Changes to a minibinder against a Bradyrhizobium AMP-binding protein

The target was an AMP-binding protein from Bradyrhizobium.

Target sequence: MTTRYCDRVHVISYAELLGRAGQLANFLAEIGVERGMRVATLAWNSRRHLELYLAVPCMSAVLHTINARLHALDIARLLAHAEDRVLFVDRSIWRTVGTEIELRNTFEAH

Starting binder: EVEEELERLARKLASKYGGKYRVYVRVFRFPDEDDDDDDYYDDLFVFVGVPKKGKEFSPEERIRFVLDALRVLYEIFRLLERQ

All structures and shifts in binding described here came from computation, not experiment.

The first variant put glycine in place of the binder's strand residue Phe28 and aspartate in place of loop residue Tyr41, in a design with no reliable pose. These changes seemed to leave predicted affinity intact. Neither new residue held a contact, and the starting design was retained.

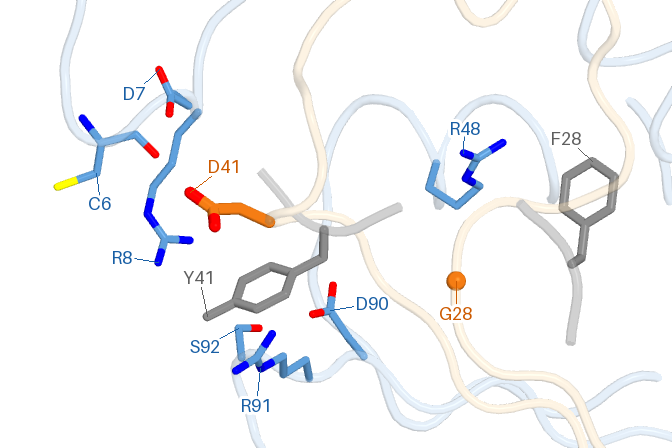
Gly28 and Asp41 with target Arg48, Asp90 and Arg91, with old side chains gray, new ones orange and the target blue. In every panel, a dashed line is a polar contact in that particular model; the description keeps to bonds found in a majority of the models.

Tyrosine in place of Phe28, serine in place of Lys52 and alanine in place of Val66 were tried on the same unsettled design. The result was a predicted improvement in binding, and all three were kept. Tyr28 lay against target Leu24 and Phe27, and helical Ala66 against target Ala76 and Leu79, while Ser52 made no lasting contact. The two hydrophobic patches may have anchored the binder.

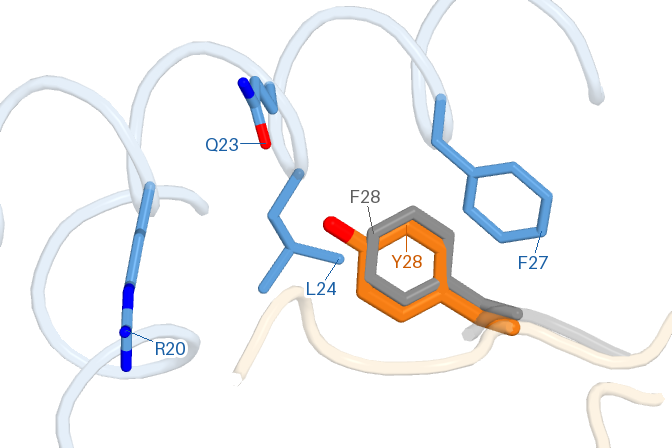
Tyr28 with target Leu24 and Phe27.

Alanine was put in place of Leu44, a strand residue touching target Phe88 and Asp90, and aspartate in place of Glu81, beside target Trp94. Binding was likely to be better, and both were carried forward. Ala44 still met Phe88, which binder Phe30 now also reached, while Asp81 only grazed Trp94. A smaller residue at 44 may have let the strand sit closer.

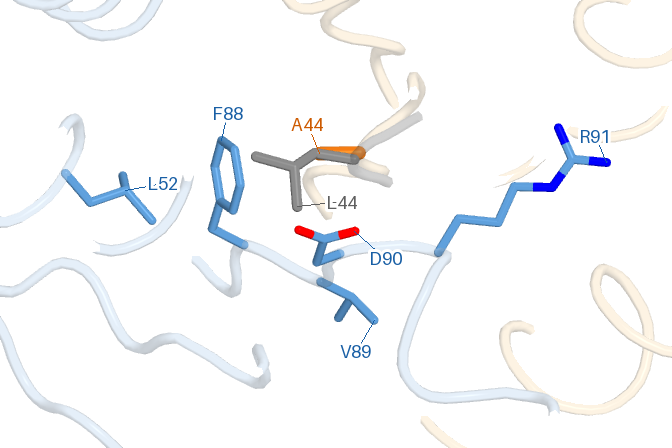
Ala44 with target Phe88 and Asp90.

Next came aspartate in place of Glu33, near the target's like-charged Glu16, glycine in place of Tyr40, against target Arg91, and arginine in place of Gly49, backbone-bonded to target Arg85. The modelled interaction matched that of the best design so far, which was retained. Asp33 formed salt bridges with target Arg47 and Arg48, but lost contacts at the other two positions perhaps offset them.

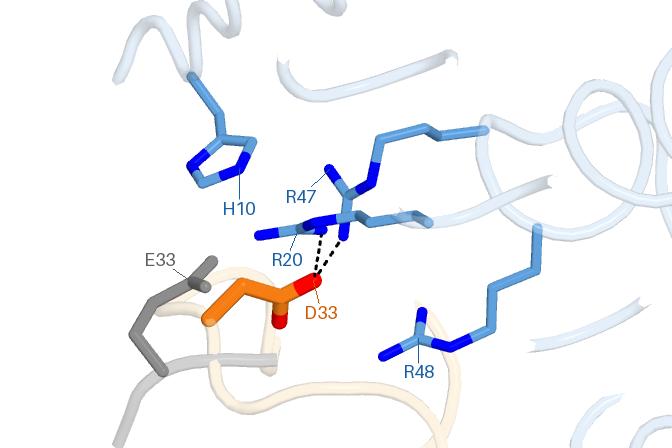
Asp33 with target Arg47 and Arg48.

Threonine went in place of Phe30, which touched target Arg48, Glu51 and Phe88, and glutamine in place of Asp32, salt-bridged to target Arg20 and Arg47. Predicted affinity seemed unchanged, and neither was adopted. Thr30 met Arg20 and hydrogen-bonded to Arg48, whereas Gln32 held nothing, suggesting that this loop's original contacts were replaceable.

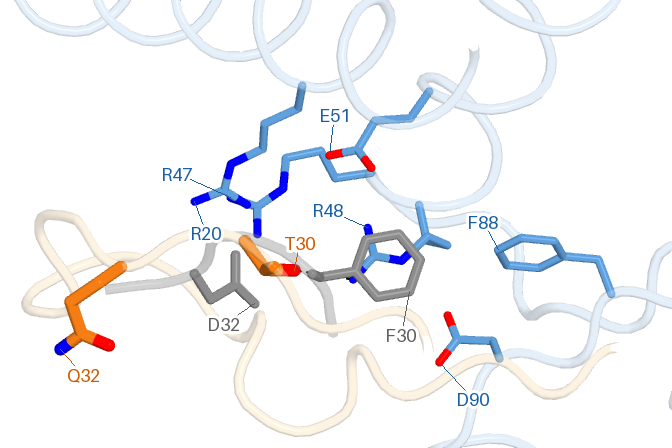
Thr30 and Gln32 with target Arg20, Arg47 and Arg48.

Isoleucine in place of Tyr28, which touched target Leu24 and Phe27, was paired with phenylalanine in place of Leu67, which touched target Leu73 and Ala76. A decline in predicted binding followed, and both were dropped. Ile28 exchanged Leu24 for target Phe88, Phe67 also reached target Ala72 and Arg104, and the pose shifted. Either new shape could have unseated the binder.

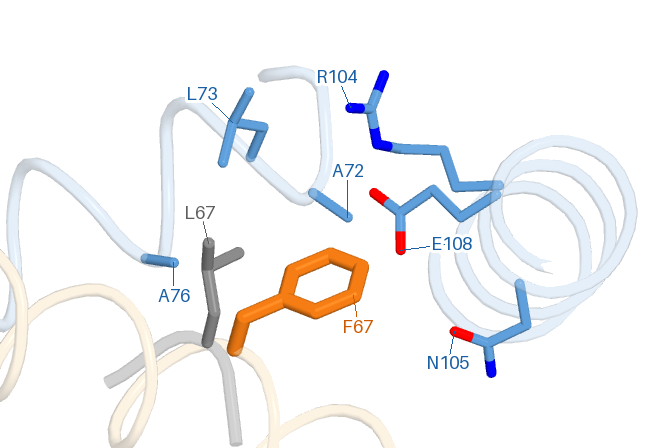
Phe67 with target Ala72, Leu73, Ala76 and Arg104.

Leucine was put in place of Ala66, against target Ala76 and Leu79, and arginine in place of Tyr74, which touched target Trp94, Leu103, Arg104 and Phe107 and hydrogen-bonded to Glu108. Binding was expected to be poorer, and the pair was discarded. Leu66 added target Ala80, but Arg74 retained only Trp94 and Phe107. Binder Ile63 lost Ala80, possibly displaced by the leucine, although neither change was isolated.

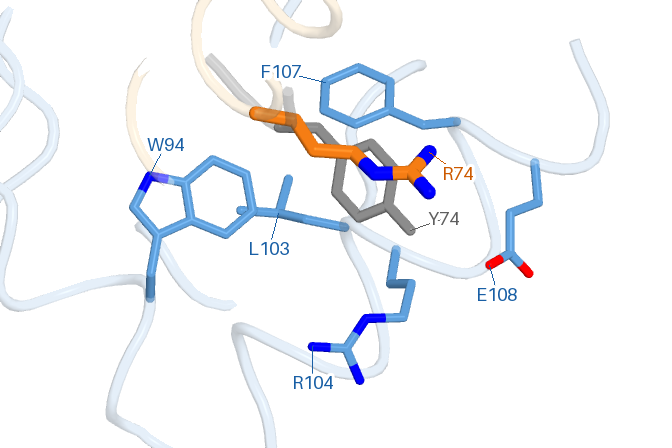
Arg74 with target Trp94, Phe107 and Glu108.

Another variant had glutamate in place of Val48, asparagine in place of Pro51 and tyrosine in place of Phe77. The old residues touched, respectively, target Ile31, Arg85, and Arg91 with Trp94. The modelled interaction was far weaker than that of the best design so far, and all were rejected. No reliable pose remained. Burying a charge against Ile31 was a plausible cause, though all three changes added polarity.

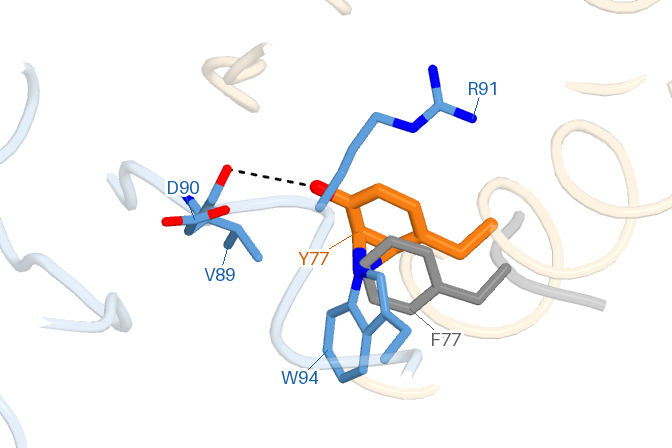
Tyr77 with target Arg91 and Trp94.

Arginine went in place of Pro31, beside target Arg20, leucine in place of Ala44, on target Phe88, and lysine in place of Arg78, salt-bridged to target Glu108. The set seemed to diminish predicted affinity and was not kept. Arg31 and Lys78 held no contacts. Leu44 added target Val89 and Asp90, but binder Phe30 lost Phe88, again suggesting crowding by leucine here.

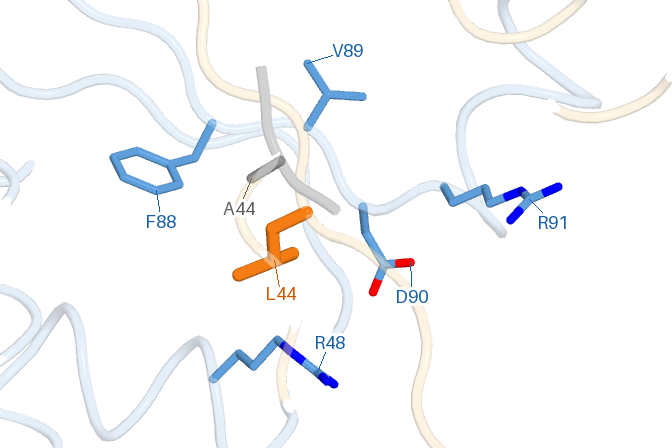
Leu44 with target Phe88, Val89 and Asp90.

Glycine in place of Asp32 and valine in place of Phe45 were combined with arginine in place of Tyr74. Asp32 had paired with target Arg20 and Arg47, Phe45 had touched target Arg91 and backbone-bonded to Val89, and Tyr74 had spanned the target's Trp94 to Glu108 patch. Predicted binding improved, and all three were carried forward. Gly32 hydrogen-bonded to Arg20 through its backbone, Val45 kept its bond, and Arg74 met Trp94 and target Glu102. Binder Leu80 and Asp81 gained polar links to Arg91, but these had also appeared in the weaker Arg74 variant, so they could not alone explain the gain.

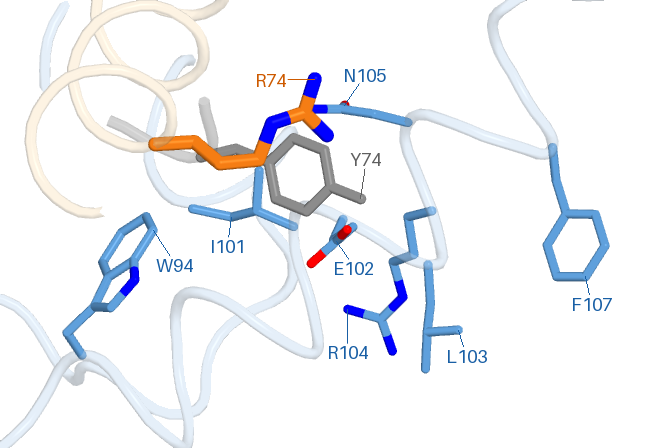
Arg74 with target Trp94 and Glu102.

Leucine was put in place of Tyr28, then touching target Leu24, Phe27 and Phe88, and histidine in place of loop residue Asp42, salt-bridged to target Arg48. Binding was likely to be far poorer, and both were dropped. Leu28 lost Leu24, as isoleucine had, and His42 met Arg48 with a hydrogen bond but no salt bridge. Losing aromatic reach, negative charge or both probably mattered.

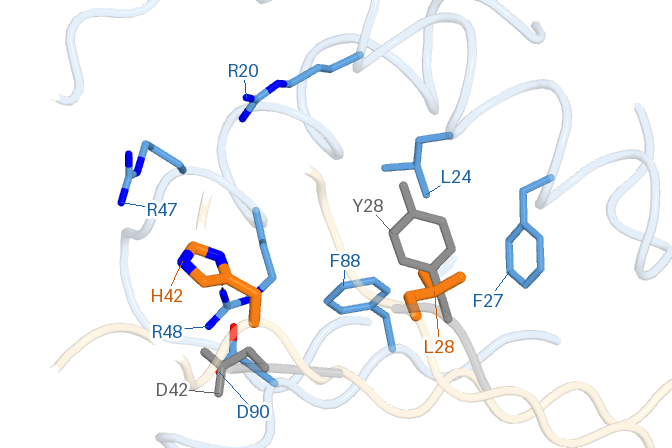
Leu28 and His42 with target Leu24, Phe27 and Arg48.

Isoleucine in place of Val48, against target Val86, accompanied valine in place of the binder's Leu73, against target Val89 and Trp94. The computed interaction was stronger than that of the best design so far, and both were kept. Ile48 touched target Ile31 as well as Val86, its extra carbon perhaps filling a hydrophobic gap. Val73 retained only Val89, while binder Leu67 and Arg71 gained target Phe107.

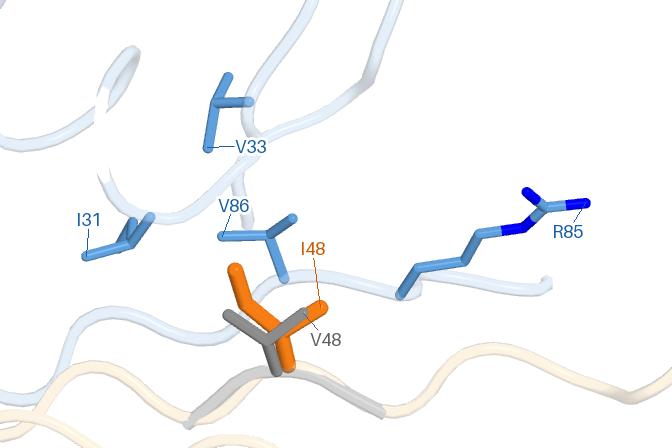
Ile48 with target Ile31 and Val86.

Tyrosine went in place of both Asp43, which held target Arg91 by a backbone hydrogen bond and a salt bridge, and Pro51, against target Arg85. This seemed to diminish predicted affinity, and neither was retained. Both rings made little contact, and binder Phe47 and Gly49 lost their backbone bonds to target Leu87 and Arg85. The paired strands had apparently loosened.

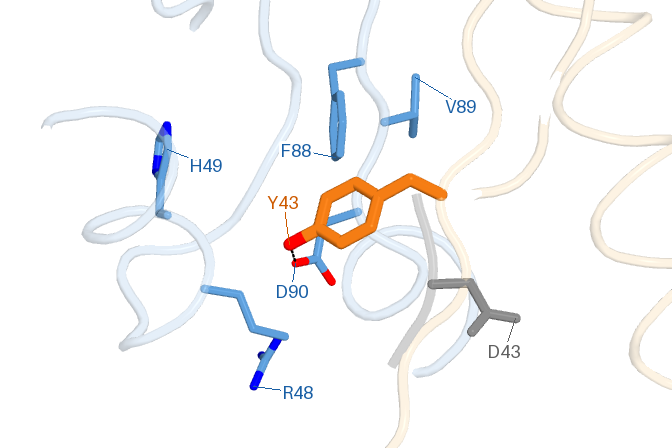
Tyr43 with target Arg48, Val89 and Asp90, with the old binder laid onto the new pose.

Leucine in place of Val27, which grazed target Phe27, was tried with glutamate in place of Pro59, which had no stable partner. No shift in binding was predicted, and neither was adopted. Leu27 still grazed Phe27, and Glu59 only brushed target Ala80 and His81, so both positions appeared peripheral.

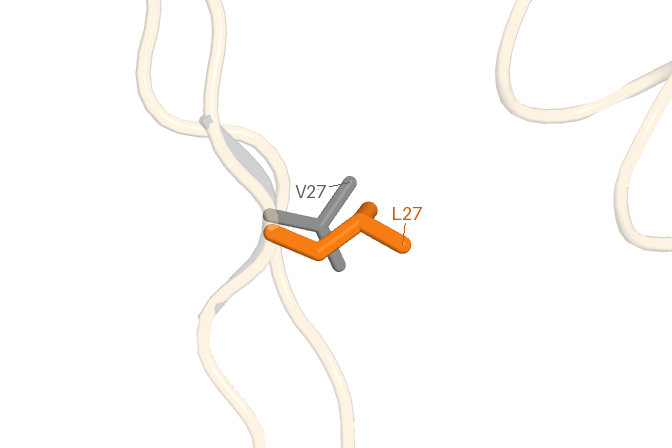
Leu27, with no target residue close enough to draw.

Leucine was put in place of Asp42, now only brushing target Arg48, threonine in place of Ile63, on target Arg77 and Ala80, and leucine in place of Ala66, on target Ala76 and Leu79. Binding was expected to be poorer, and the set was discarded. Leu42 lay against Arg48, Thr63 exchanged Ala80 for Ala76, and Leu66 added Ala80. Losing an acid near arginine, or hydrophobic bulk at 63, may have been responsible.

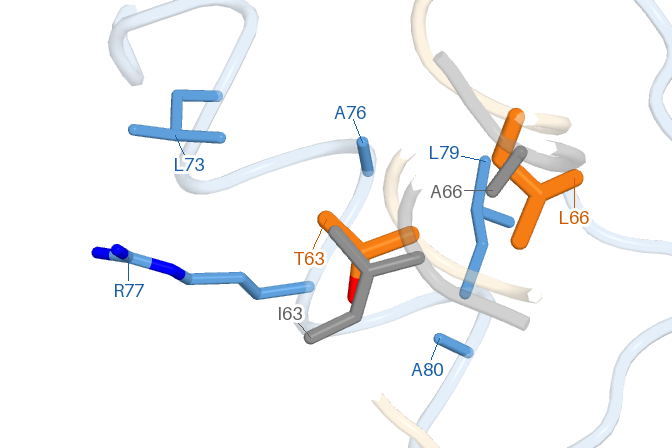
Thr63 and Leu66 with target Ala76, Arg77, Leu79 and Ala80.

A further variant had glutamate in place of Lys12, a helical residue without target contacts, and leucine in place of Val50, which skimmed target Arg85. Its modelled interaction was weaker than that of the best design so far, and it was rejected. Glu12 remained free and Leu50 rested on Arg85. The binder's second helix lost contacts with target Phe107 and Arg91, but the local contacts did not explain why.

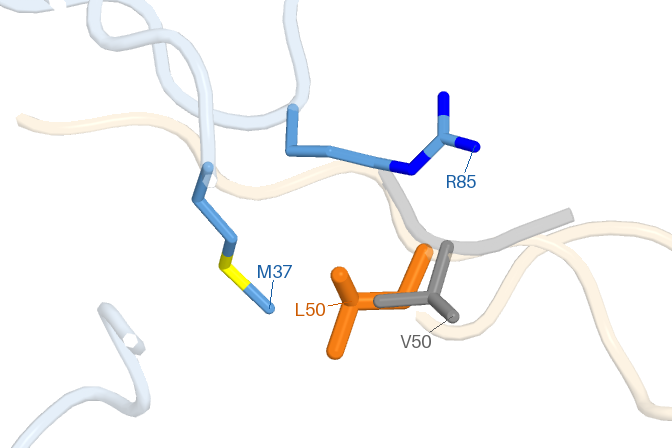
Leu50 with target Met37 and Arg85.

Leucine in place of Asp42, near target Arg48, and threonine in place of Ile63, on target Arg77 and Ala80, were then tried with Ala66 unchanged. They seemed to diminish predicted affinity greatly and were dropped. Leu42 moved to target Arg91, and Thr63 again lost Ala80. Leu66 had therefore softened this pair's predicted cost, perhaps by covering Ala80.

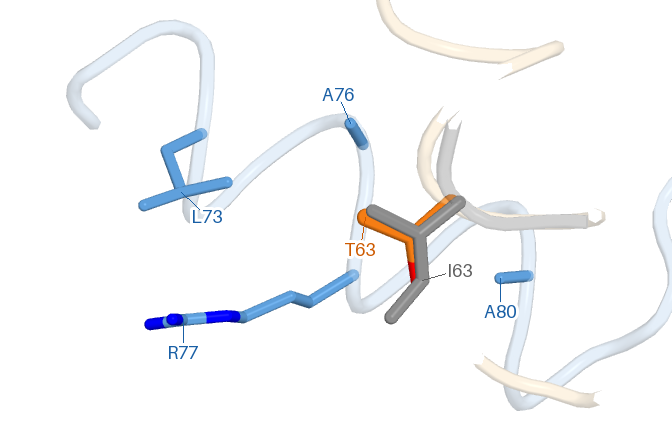
Thr63 with target Ala76, Arg77 and Ala80.

The best design overall was the variant that introduced Ile48 and Val73. It also carried Tyr28, Gly32, Ala44, Val45, Ser52, Ala66, Arg74 and Asp81, had a confidently modelled interface, and was predicted to bind far better than the start.

Final binder: EVEEELERLARKLASKYGGKYRVYVRVYRFPGEDDDDDDYYDDAVVFIGVPSKGKEFSPEERIRFALDALRVVREIFRLLDRQ

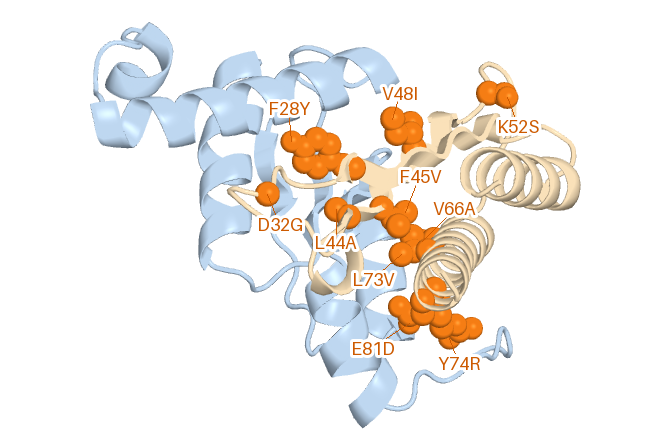
The final complex, with the target pale blue, the binder pale orange and side chains differing from the start as orange spheres.

The predictions favored a binder strand whose residues 43, 45, 47 and 49 formed backbone bonds with target Arg91, Val89, Leu87 and Arg85. Preferred side chains were a small alanine at 44 against target Phe88, hydrophobic Val46 and Ile48 against target Ile31, and tyrosine at 28 across target Leu24 and Phe27. Along the binder's helix, nonpolar residues at 63, 66, 67 and 70 covered the target's Ala72 to Ala80 stretch, Phe77 met target Val89, Arg91 and Trp94, and Asp81 joined Asp43 in pairing with Arg91. The predictions disfavored variants with an aliphatic residue at 28, bulk at 44, charge at 48, threonine at 63, or replacements for Asp42, Asp43 or Pro51, although each of these was tested only alongside other changes.